A nanobody against a Flammeovirgaceae ECF sigma factor

The starting design is a 120-residue nanobody that lies across helices of its target, an RNA polymerase sigma-70 factor (ECF subfamily) from Flammeovirgaceae. All structures and binding outcomes here are computed, not measured.

Starting nanobody: QVKLQQSGGGLVQPGGSLRLSCAASESFTGLNLMGWYRQAPGNQRELVATIFNNGVTDYADSVKGRFTISRDNAKNTVYLQMNNLEPGDTAVYYCNLYLFYIHRPNEEYWGQGTQVTVSS

Target: MINEALLDNFLKGDHYAFRIVFEAYSPRVYGMCYGYFKSREDSEELVQDIFVKLWKYRANIDVTRGVEAYLFRMTKNEIINKIRKSELQTVGYSNVESQLYQEENPEEITDFKFKSEKVKTLIEELPEKSKAVFIARRMENKSNKEVAEEFGLSIKTVENHMTRALSFLRKRMVEEDIMIWIVIWCCSQDFFKNL

Predicted complex (target, then binder):
């Protein structure tokens, strides 16, 4: 855990604090990226971009929530952004009509929000305990151990709740990659506002 | 082991300009940060400017608008263009390189230092 003094130094632009933050969290950020992309090169590149953005925009970090929560939310957002950029570039290069699209339009923004609400609805349909465990693990980025302690459960029981929750969600999302939609939902500020 | 070779520096009148160079002995493809620190007599070493390998820069408030950091990745070299120099810029300037590794400890290297003196 990054203590308050280190966080304060980080926000003031202390490069030593940045080094410590990178050492502490870069393996976990890498694991998140690799778990999705399954490419060492793509994952390392994204980790680099994420930490440079974290540093560049350090003034925007909410001190009450800390660097860890902000970093993992940023990581999820950057994973989604990389997926969107790849899809747009593939369409642009794979089609004979790589001619000008008139514009990126509100339909993409509306479709993203609609799909995010669909995932939110599916998560609300989880059994209450499994839903609470899933939210703590995926939205609040708590470890299995942290969730076990908070809810008075064994680590094994937390793992079982996560397995059941993912199975439930996969059964309801037949046509789409559930992990992409979970990442989108967890990165949506609308979900955190409604908690 | 990476070596940092500095060049430039010297004596200049107030309002003058100097350009510092620092060449690394090796290339590095991962995340790295090059930069300049300075130390005046009796003071702690302080940050002047930094630049990531992707070009993102950061400057101390005292040098914004007067100093420009740049890098040539093909030559593994970082430059500090110092314009409108003031006596308060008098210090030994040190090149710094941070190498960031995901799965092992980070590495840090320092140049030998070069004197910049701003005096009429």
């Amino acid at each position: 855990m990054i203590n308050e003094a280190l966080l304060d130094n980080f926000l003031k632009g202390d490069h030593y604090a940045f080094r410590i933050v990178f050492e502490a969290y870069s393996p976990r950020v890498y694991g998140m990226c690799y778990g999705y992309f399954k490419s060492r090169e793509d994952s390392e590149e994204l980790v680099q971009d994420i930490f440079v953005k974290l540093w560049k925009y350090r003034a925007n970090i909410d001190v009450t929530r800390g660097v860890e929560a902000y970093l993992f939310r940023m990581t999820k957002n950057e994973i989604i952004n990389k997926i969107r950029k790849s899809e747009l570039q593939t369409v642009g290069y794979s089609n004979v009509e790589s001619q000008l699209y008139q514009e990126e339009n509100p339909e993409e923004i509306t479709d993203f929000k609609f799909k995010s609400e669909k995932v939110k609805t599916l998560i609300e349909e989880l059994p209450e305990k499994s839903k609470a465990v899933f939210i703590a693990r995926r939205m609040e980025n708590k470890s299995n151990k942290e969730v076990a302690e908070e809810f008075g459960l064994s680590i094994k029981t937390v793992e079982n709740h996560m397995t059941r929750a993912l199975s439930f969600l996969r059964k309801r999302m037949v046509e789409e990659d559930i992990m992409i939609w979970i990442v989108i939902w967890c990165c949506s500020q609308d979900f955190f506002k409604n908690l | 082991q990476v070596k940092l070779q500095q060049s430039g520096g010297g004596l200049v009148q107030p309002g003058g300009s100097l350009r510092l160079s620092c060449a690394a002995s090796e290339s590095f493809t991962g995340l790295n940060l090059m930069g300049w620190y300075r130390q005046a007599p009796g003071n702690q070493r302080e940050l002047v400017a930094t630049i990531f390998n992707n070009g993102v820069t950061d400057y101390a408030d005292s040098v914004k608008g007067r100093f420009t950091i740049s890098r040539d990745n093909a030559k593994n070299t970082v430059y500090l263009q110092m314009n409108n120099l003031e006596p308060g810029d008098t210090a030994v300037y040190y090149c710094n390189l941070y190498l960031f590794y995901i799965h092992r400890p980070n590495e840090e290297y320092w140049g030998q230092g070069t004197q910049v003196t701003v005096s009429s």

Numbering runs sequentially along each chain, without an antibody scheme. The nanobody's CDR3 loop sets Phe100 against target Phe18 and Phe22, and Ile102 among target Ser26, Tyr30, Glu44 and Val47. From CDR2, Phe52 meets target Phe18, Val52 and Trp55, while Asp58 forms a salt bridge with target Arg58. Each round makes swaps in the parent, the best design so far. Residues belong to the nanobody unless marked as the target's.

Round 1. Q: What verdict would you give p.Leu31Ser/p.Tyr101Phe for binding the target? A: Unfavourable; predicted binding goes down. In CDR1, Leu31 rests against target Phe22 and Gln48. Serine hydrogen-bonds to that glutamine but gives up the aromatic ring, plausibly a poor trade of nonpolar contact. Position 101 in CDR3 only grazes the target with either residue.

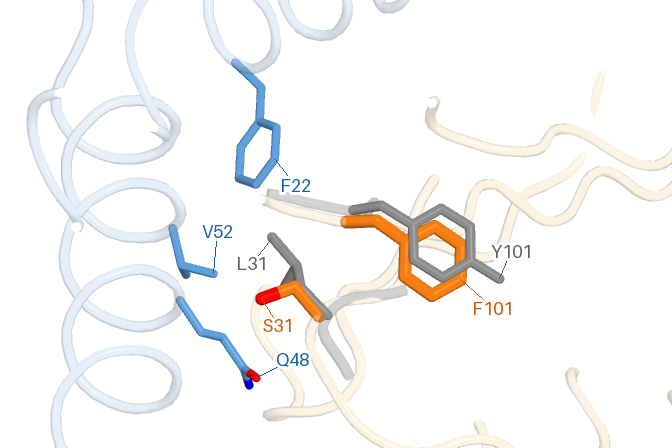
The swaps p.Leu31Ser/p.Tyr101Phe near target Phe22, Gln48 and Val52, with old side chains gray, new ones orange and target residues blue. In every panel, a dashed line is a polar contact in that particular model; the text counts only contacts that most of the models share.

Round 2. Q: Does the p.Phe100Val/p.Ile102Leu variant outperform the parent at binding? A: No, it is predicted to underperform badly. No reliable pose emerges, so the new contacts are unknown. Valine may be too short to replace the ring against target Phe18 and Phe22, and leucine branches differently from isoleucine; either could be responsible.

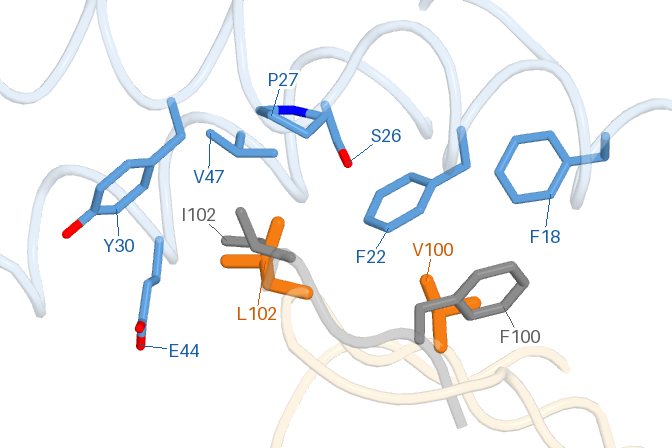
The swaps p.Phe100Val/p.Ile102Leu with target Phe18, Phe22, Tyr30 and Val47.

Round 3. Q: Indicate whether p.Phe100Leu/p.His103Leu raises, lowers, or preserves binding. A: It lowers predicted binding. Leu100 keeps target Phe22 but lets go of Phe18, and Leu103 leaves target Tyr30 for Ile180. Both CDR3 swaps remove a ring from beside a target aromatic, which may explain the drop.

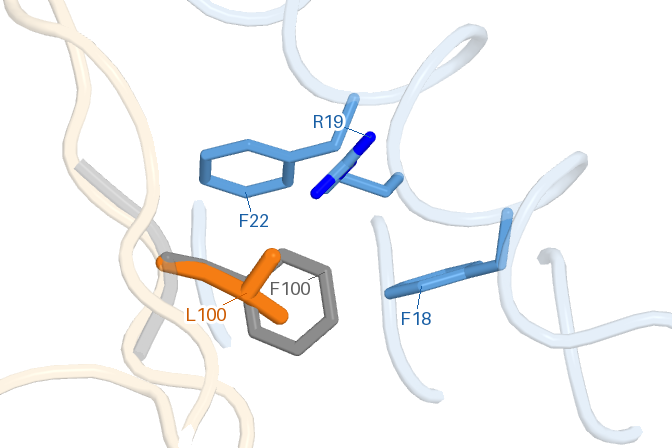
The swap p.Phe100Leu by target Phe18, Arg19 and Phe22, with the old nanobody laid onto the new pose.

Round 4. Q: How would you judge p.Gly30Ser/p.Asn53His for binding? A: Favourable; predicted binding goes up, and this becomes the parent. Position 30 in CDR1 and position 53 in CDR2 only brush target Gln48 before and after, with histidine also edging toward target Val52. Such faint contacts do not explain the gain.

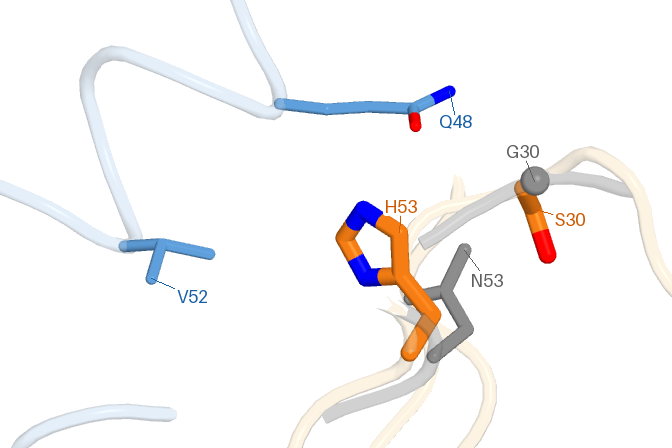
The swaps p.Gly30Ser/p.Asn53His beside target Gln48 and Val52.

Round 5. Q: Does p.Phe100Tyr/p.His103Phe outperform the parent? A: Yes, it is predicted to, and both swaps carry forward. Tyr100 keeps the phenylalanine's contacts with target Phe18, Arg19 and Phe22. Phe103 holds target Tyr30 and adds Met179 and Val183, which should suit a more hydrophobic ring. Elsewhere, Leu31 gains target Val52 and Ile102 gains target Pro27. Neither swap can be credited alone.

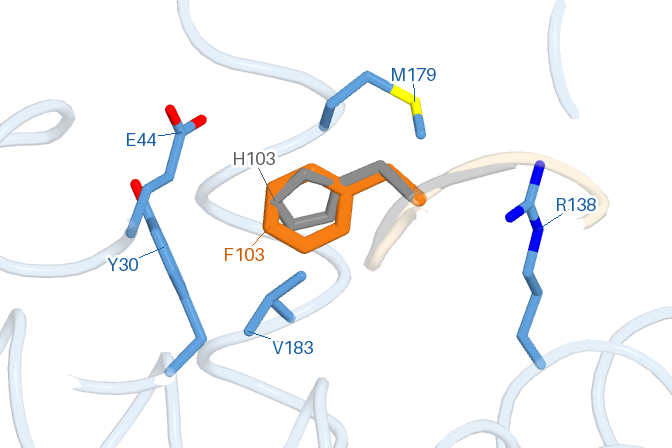
The swap p.His103Phe among target Tyr30, Met179 and Val183, with the old nanobody laid onto the new pose.

Round 6. Q: Does p.Leu33Pro/p.Phe103Leu raise, lower, or preserve binding? A: It lowers modelled binding. Proline loses Leu33's contact with target His15 and may constrain the backbone in CDR1. Leu103 keeps target Val183 but drops Tyr30 and Met179. As in round 3, leucine here fails to stand in for a ring against that tyrosine.

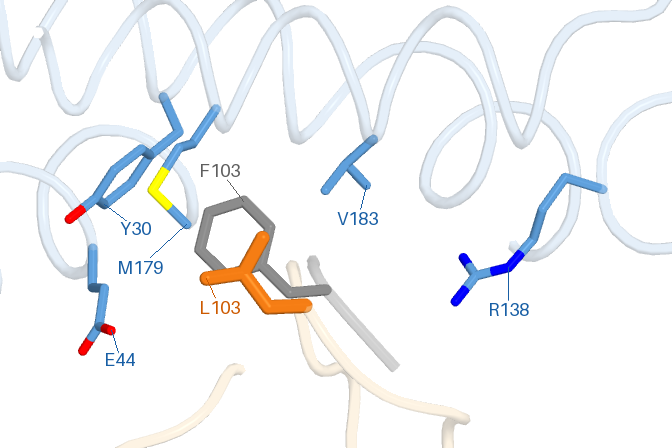
The swap p.Phe103Leu near target Tyr30, Met179 and Val183.

Round 7. Q: What verdict would you give p.Thr29Leu/p.Ile102Leu? A: Unfavourable; computed binding goes down. Position 29 in CDR1 hydrogen-bonds to target Gln48 through its backbone, and leucine keeps that bond. Leu102 stays on target Ser26 and Tyr30 but trades Pro27 and Val47 for Glu44. Losing nonpolar partners suggests that branching matters here, even at equal size.

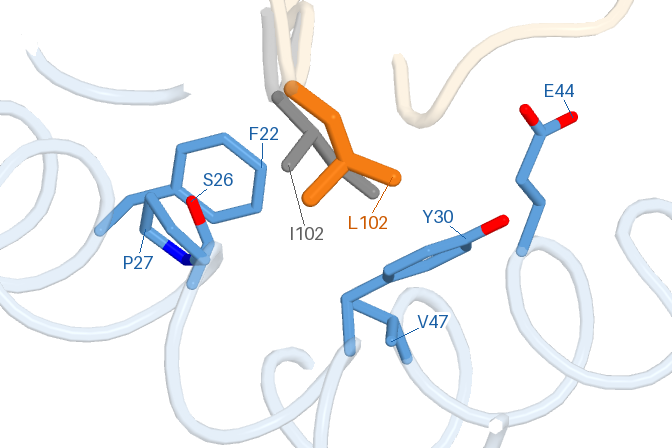
The swap p.Ile102Leu among target Ser26, Pro27, Tyr30, Glu44 and Val47.

Round 8. Q: Does the p.Leu31His/p.Leu33Tyr variant outperform the parent? A: No, it underperforms in the prediction. His31 keeps target Gln48 but leaves Val52, hydrogen-bonding to the backbone of target Glu44. Tyr33 keeps target His15, adds Phe18 and hydrogen-bonds to Arg19. However, Thr29 loses its backbone bond and Tyr100 loses target Arg19, so the larger CDR1 residues may disturb their neighbours.

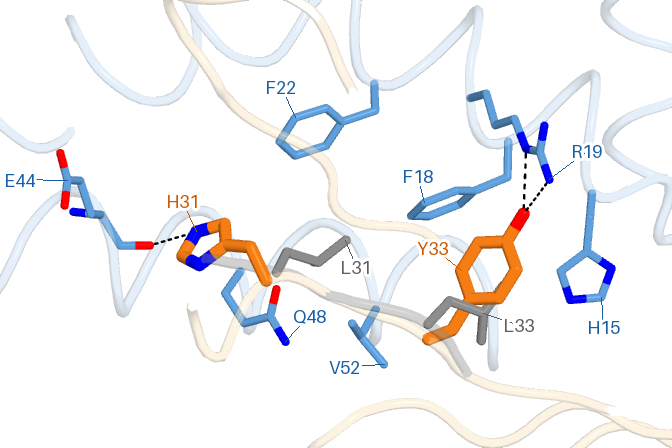
The swaps p.Leu31His/p.Leu33Tyr with target His15, Phe18, Arg19, Glu44 and Gln48.

Round 9. Q: Indicate whether p.Thr50Ser/p.Tyr98Val raises, lowers, or preserves binding. A: It roughly preserves predicted binding, and the parent stays. In CDR2, serine retains Thr50's hydrogen bond to target His15, though not its packing. In CDR3, valine gives up Tyr98's contact with target Arg19. Neither lost contact appears essential.

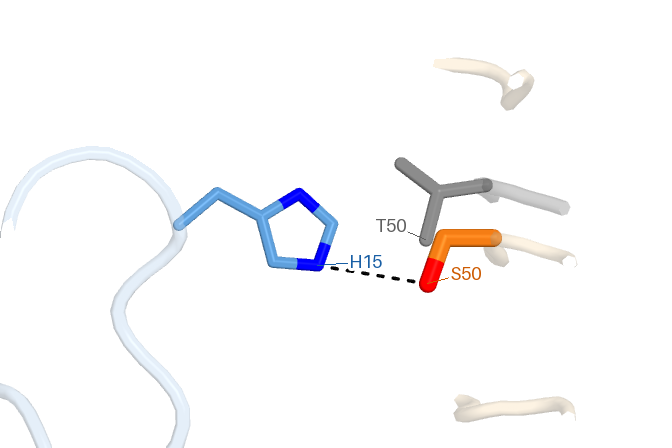
The swap p.Thr50Ser beside target His15.

Round 10. Q: How would you judge p.Tyr100Ser/p.Ile102Pro for binding? A: Very unfavourable; predicted binding falls sharply. Ser100 retains only target Phe22, losing Phe18 and Arg19. Pro102 retains only target Ser26, losing Pro27, Tyr30 and Val47. These smaller residues probably leave the central hydrophobic surface poorly covered.

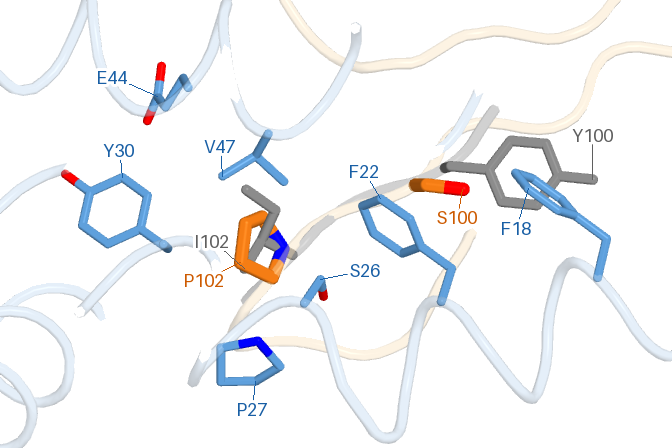
The swaps p.Tyr100Ser/p.Ile102Pro with target Phe18, Phe22, Ser26, Tyr30 and Val47.

Round 11. Q: Does p.Thr50Ile/p.Asp58Gly outperform the parent? A: No, it is expected to bind less well. Isoleucine has no hydroxyl to bond with target His15. Glycine removes Asp58's salt bridge to target Arg58 and its hydrogen bond to target Trp55. Framework Tyr37 picks up a bond to target His15, apparently too little to compensate.

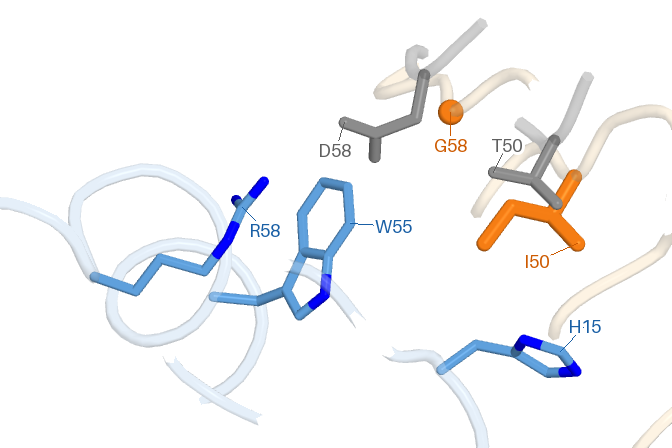
The swaps p.Thr50Ile/p.Asp58Gly near target His15, Trp55 and Arg58.

Round 12. Q: Does p.Thr29Leu/p.Tyr98His raise, lower, or preserve binding? A: It preserves computed binding, near enough, and the parent stays. Leu29 keeps the backbone bond to target Gln48, while His98 loses target Arg19 and finds no lasting partner. This tolerance of Leu29 points to Leu102 as the likelier problem in round 7.

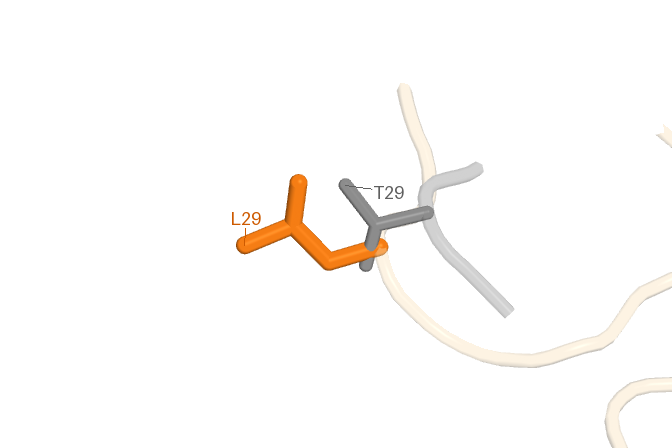
The swap p.Thr29Leu, with no target residue close enough to be drawn.

Round 13. Q: What verdict would you give p.Phe52His/p.Tyr100Phe? A: Very unfavourable; modelled binding drops steeply. His52 keeps target Phe18 and Val52 but loses Trp55. Phe100 has the same partners as tyrosine and was present in earlier parents. Suspicion therefore falls on the smaller, more polar ring at 52, although the lost hydroxyl at 100 may also count.

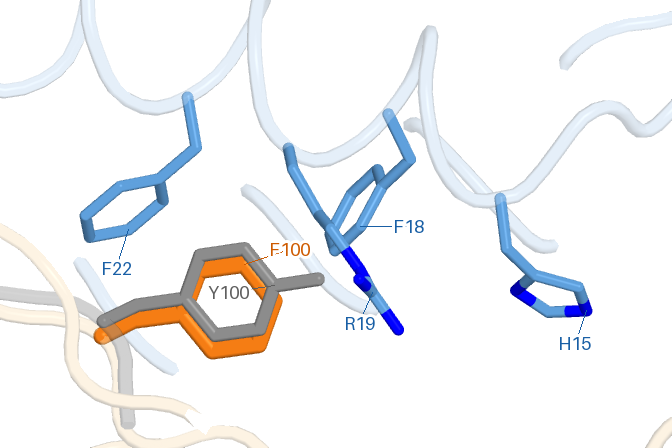
The swap p.Tyr100Phe by target His15, Phe18, Arg19 and Phe22.

Round 14. Q: Does the p.Thr29Leu/p.Tyr100Trp variant outperform the parent? A: No, it is predicted to fall far short. Leu29 keeps its backbone bond and Trp100 still meets target Phe18, Arg19 and Phe22, though Leu31 loses target Val52. The contacts hardly explain so large a drop. Since Leu29 is tolerated in round 12, tryptophan may be too bulky for this site.

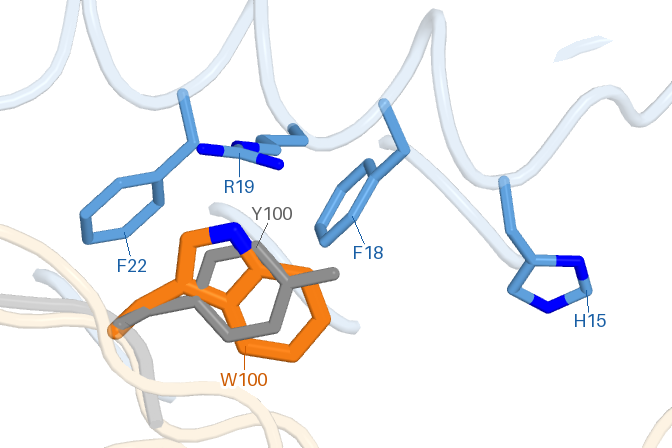
The swap p.Tyr100Trp by target His15, Phe18, Arg19 and Phe22.

Round 15. Q: Indicate whether p.Ser30Gly/p.Tyr101Phe raises, lowers, or preserves binding. A: It leaves predicted binding about level, and the parent stays. Old and new residues merely skim the target, position 30 at Gln48 and position 101 at Phe22, although some contacts elsewhere slip. This hints that His53 matters more than Ser30 in round 4, and Ser31 more than Phe101 in round 1.

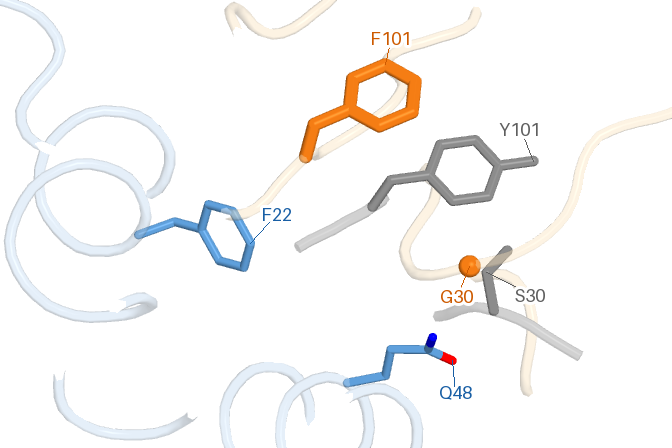
The swaps p.Ser30Gly/p.Tyr101Phe near target Phe22 and Gln48.

Round 16. Q: How would you judge p.Tyr98Lys/p.Asn106Ser for binding? A: Favourable; predicted binding rises, giving a new parent. Lys98 packs against target His15, where tyrosine met target Arg19. Ser106 in CDR3 keeps Asn106's hydrogen bond to target Glu23, adds a backbone bond to it and touches target Arg19, while Thr50 loses its hydrogen bond. The short serine may let the loop sit closer, but the swaps are not tested separately.

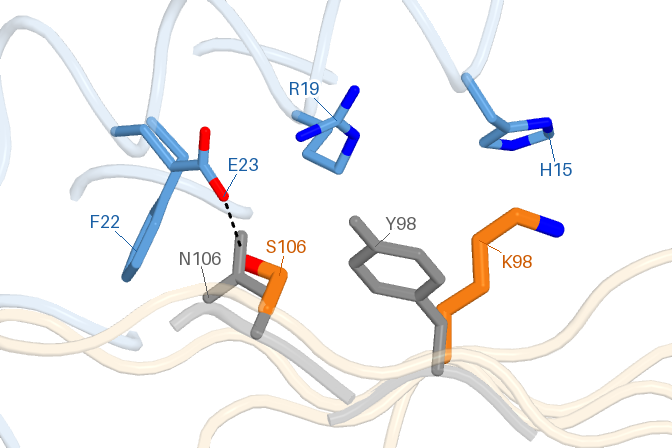
The swaps p.Tyr98Lys/p.Asn106Ser with target His15, Arg19, Phe22 and Glu23.

Round 17. Q: Does p.Val56Ala/p.Ile102Leu outperform the parent? A: No, its predicted binding is far poorer, and no dependable pose is found. In the parent, Val56 in CDR2 lies against target Val52 and Lys56, and Ile102 against target Ser26, Pro27, Tyr30, Glu44 and Val47. Shortening the valine may compound the poor fit suspected for Leu102.

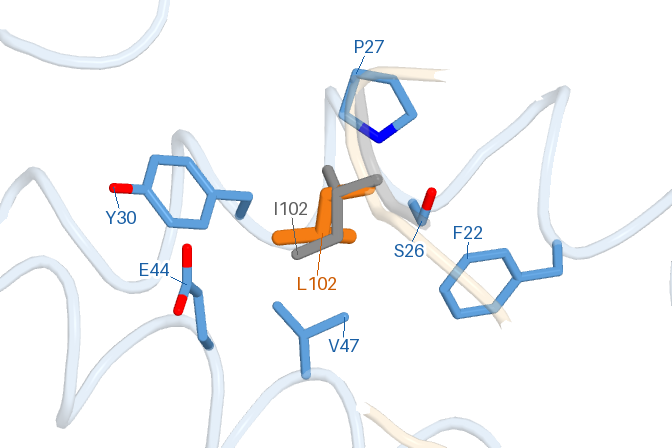
The swap p.Ile102Leu near target Ser26, Pro27, Tyr30 and Val47, with the variant laid onto the earlier design's pose.

The best design overall comes from round 16 and carries p.Gly30Ser/p.Asn53His/p.Tyr98Lys/p.Phe100Tyr/p.His103Phe/p.Asn106Ser. It is predicted to bind far better than the start, with a confidently modelled interface.

Final nanobody: QVKLQQSGGGLVQPGGSLRLSCAASESFTSLNLMGWYRQAPGNQRELVATIFHNGVTDYADSVKGRFTISRDNAKNTVYLQMNNLEPGDTAVYYCNLKLYYIFRPSEEYWGQGTQVTVSS

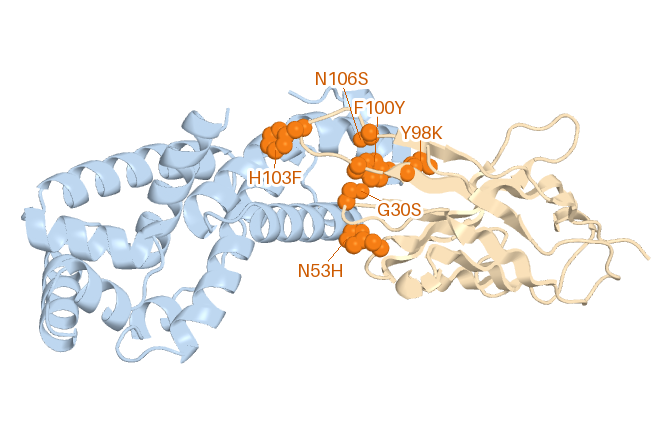
The whole final complex, with the target pale blue, the nanobody pale orange and side chains that differ from the start as orange spheres.

What does this target want from a binder? The predictions favour a closely fitted hydrophobic core: tyrosine or phenylalanine at 100 against target Phe18 and Phe22, isoleucine at 102 against target Pro27, Tyr30 and Val47, and phenylalanine at 103 beside target Tyr30. Phe52 covers target Phe18, Val52 and Trp55, supported by nonpolar Leu31, Leu33 and Val56.

Around this core, they favour Asp58 pairing with target Arg58, a small polar Ser106 bonding to target Glu23, and His53, which in the final model hydrogen-bonds to target Gln48. Positions 29, 30, 98 and 101 look more forgiving.

The predictions argue against smaller residues or tryptophan at 100, leucine or proline at 102, leucine at 103, histidine at 52, polar replacements for Leu31, and stripping the polar groups from 50 and 58 together. Because every swap is tested in a pair, these single-position preferences remain inferences.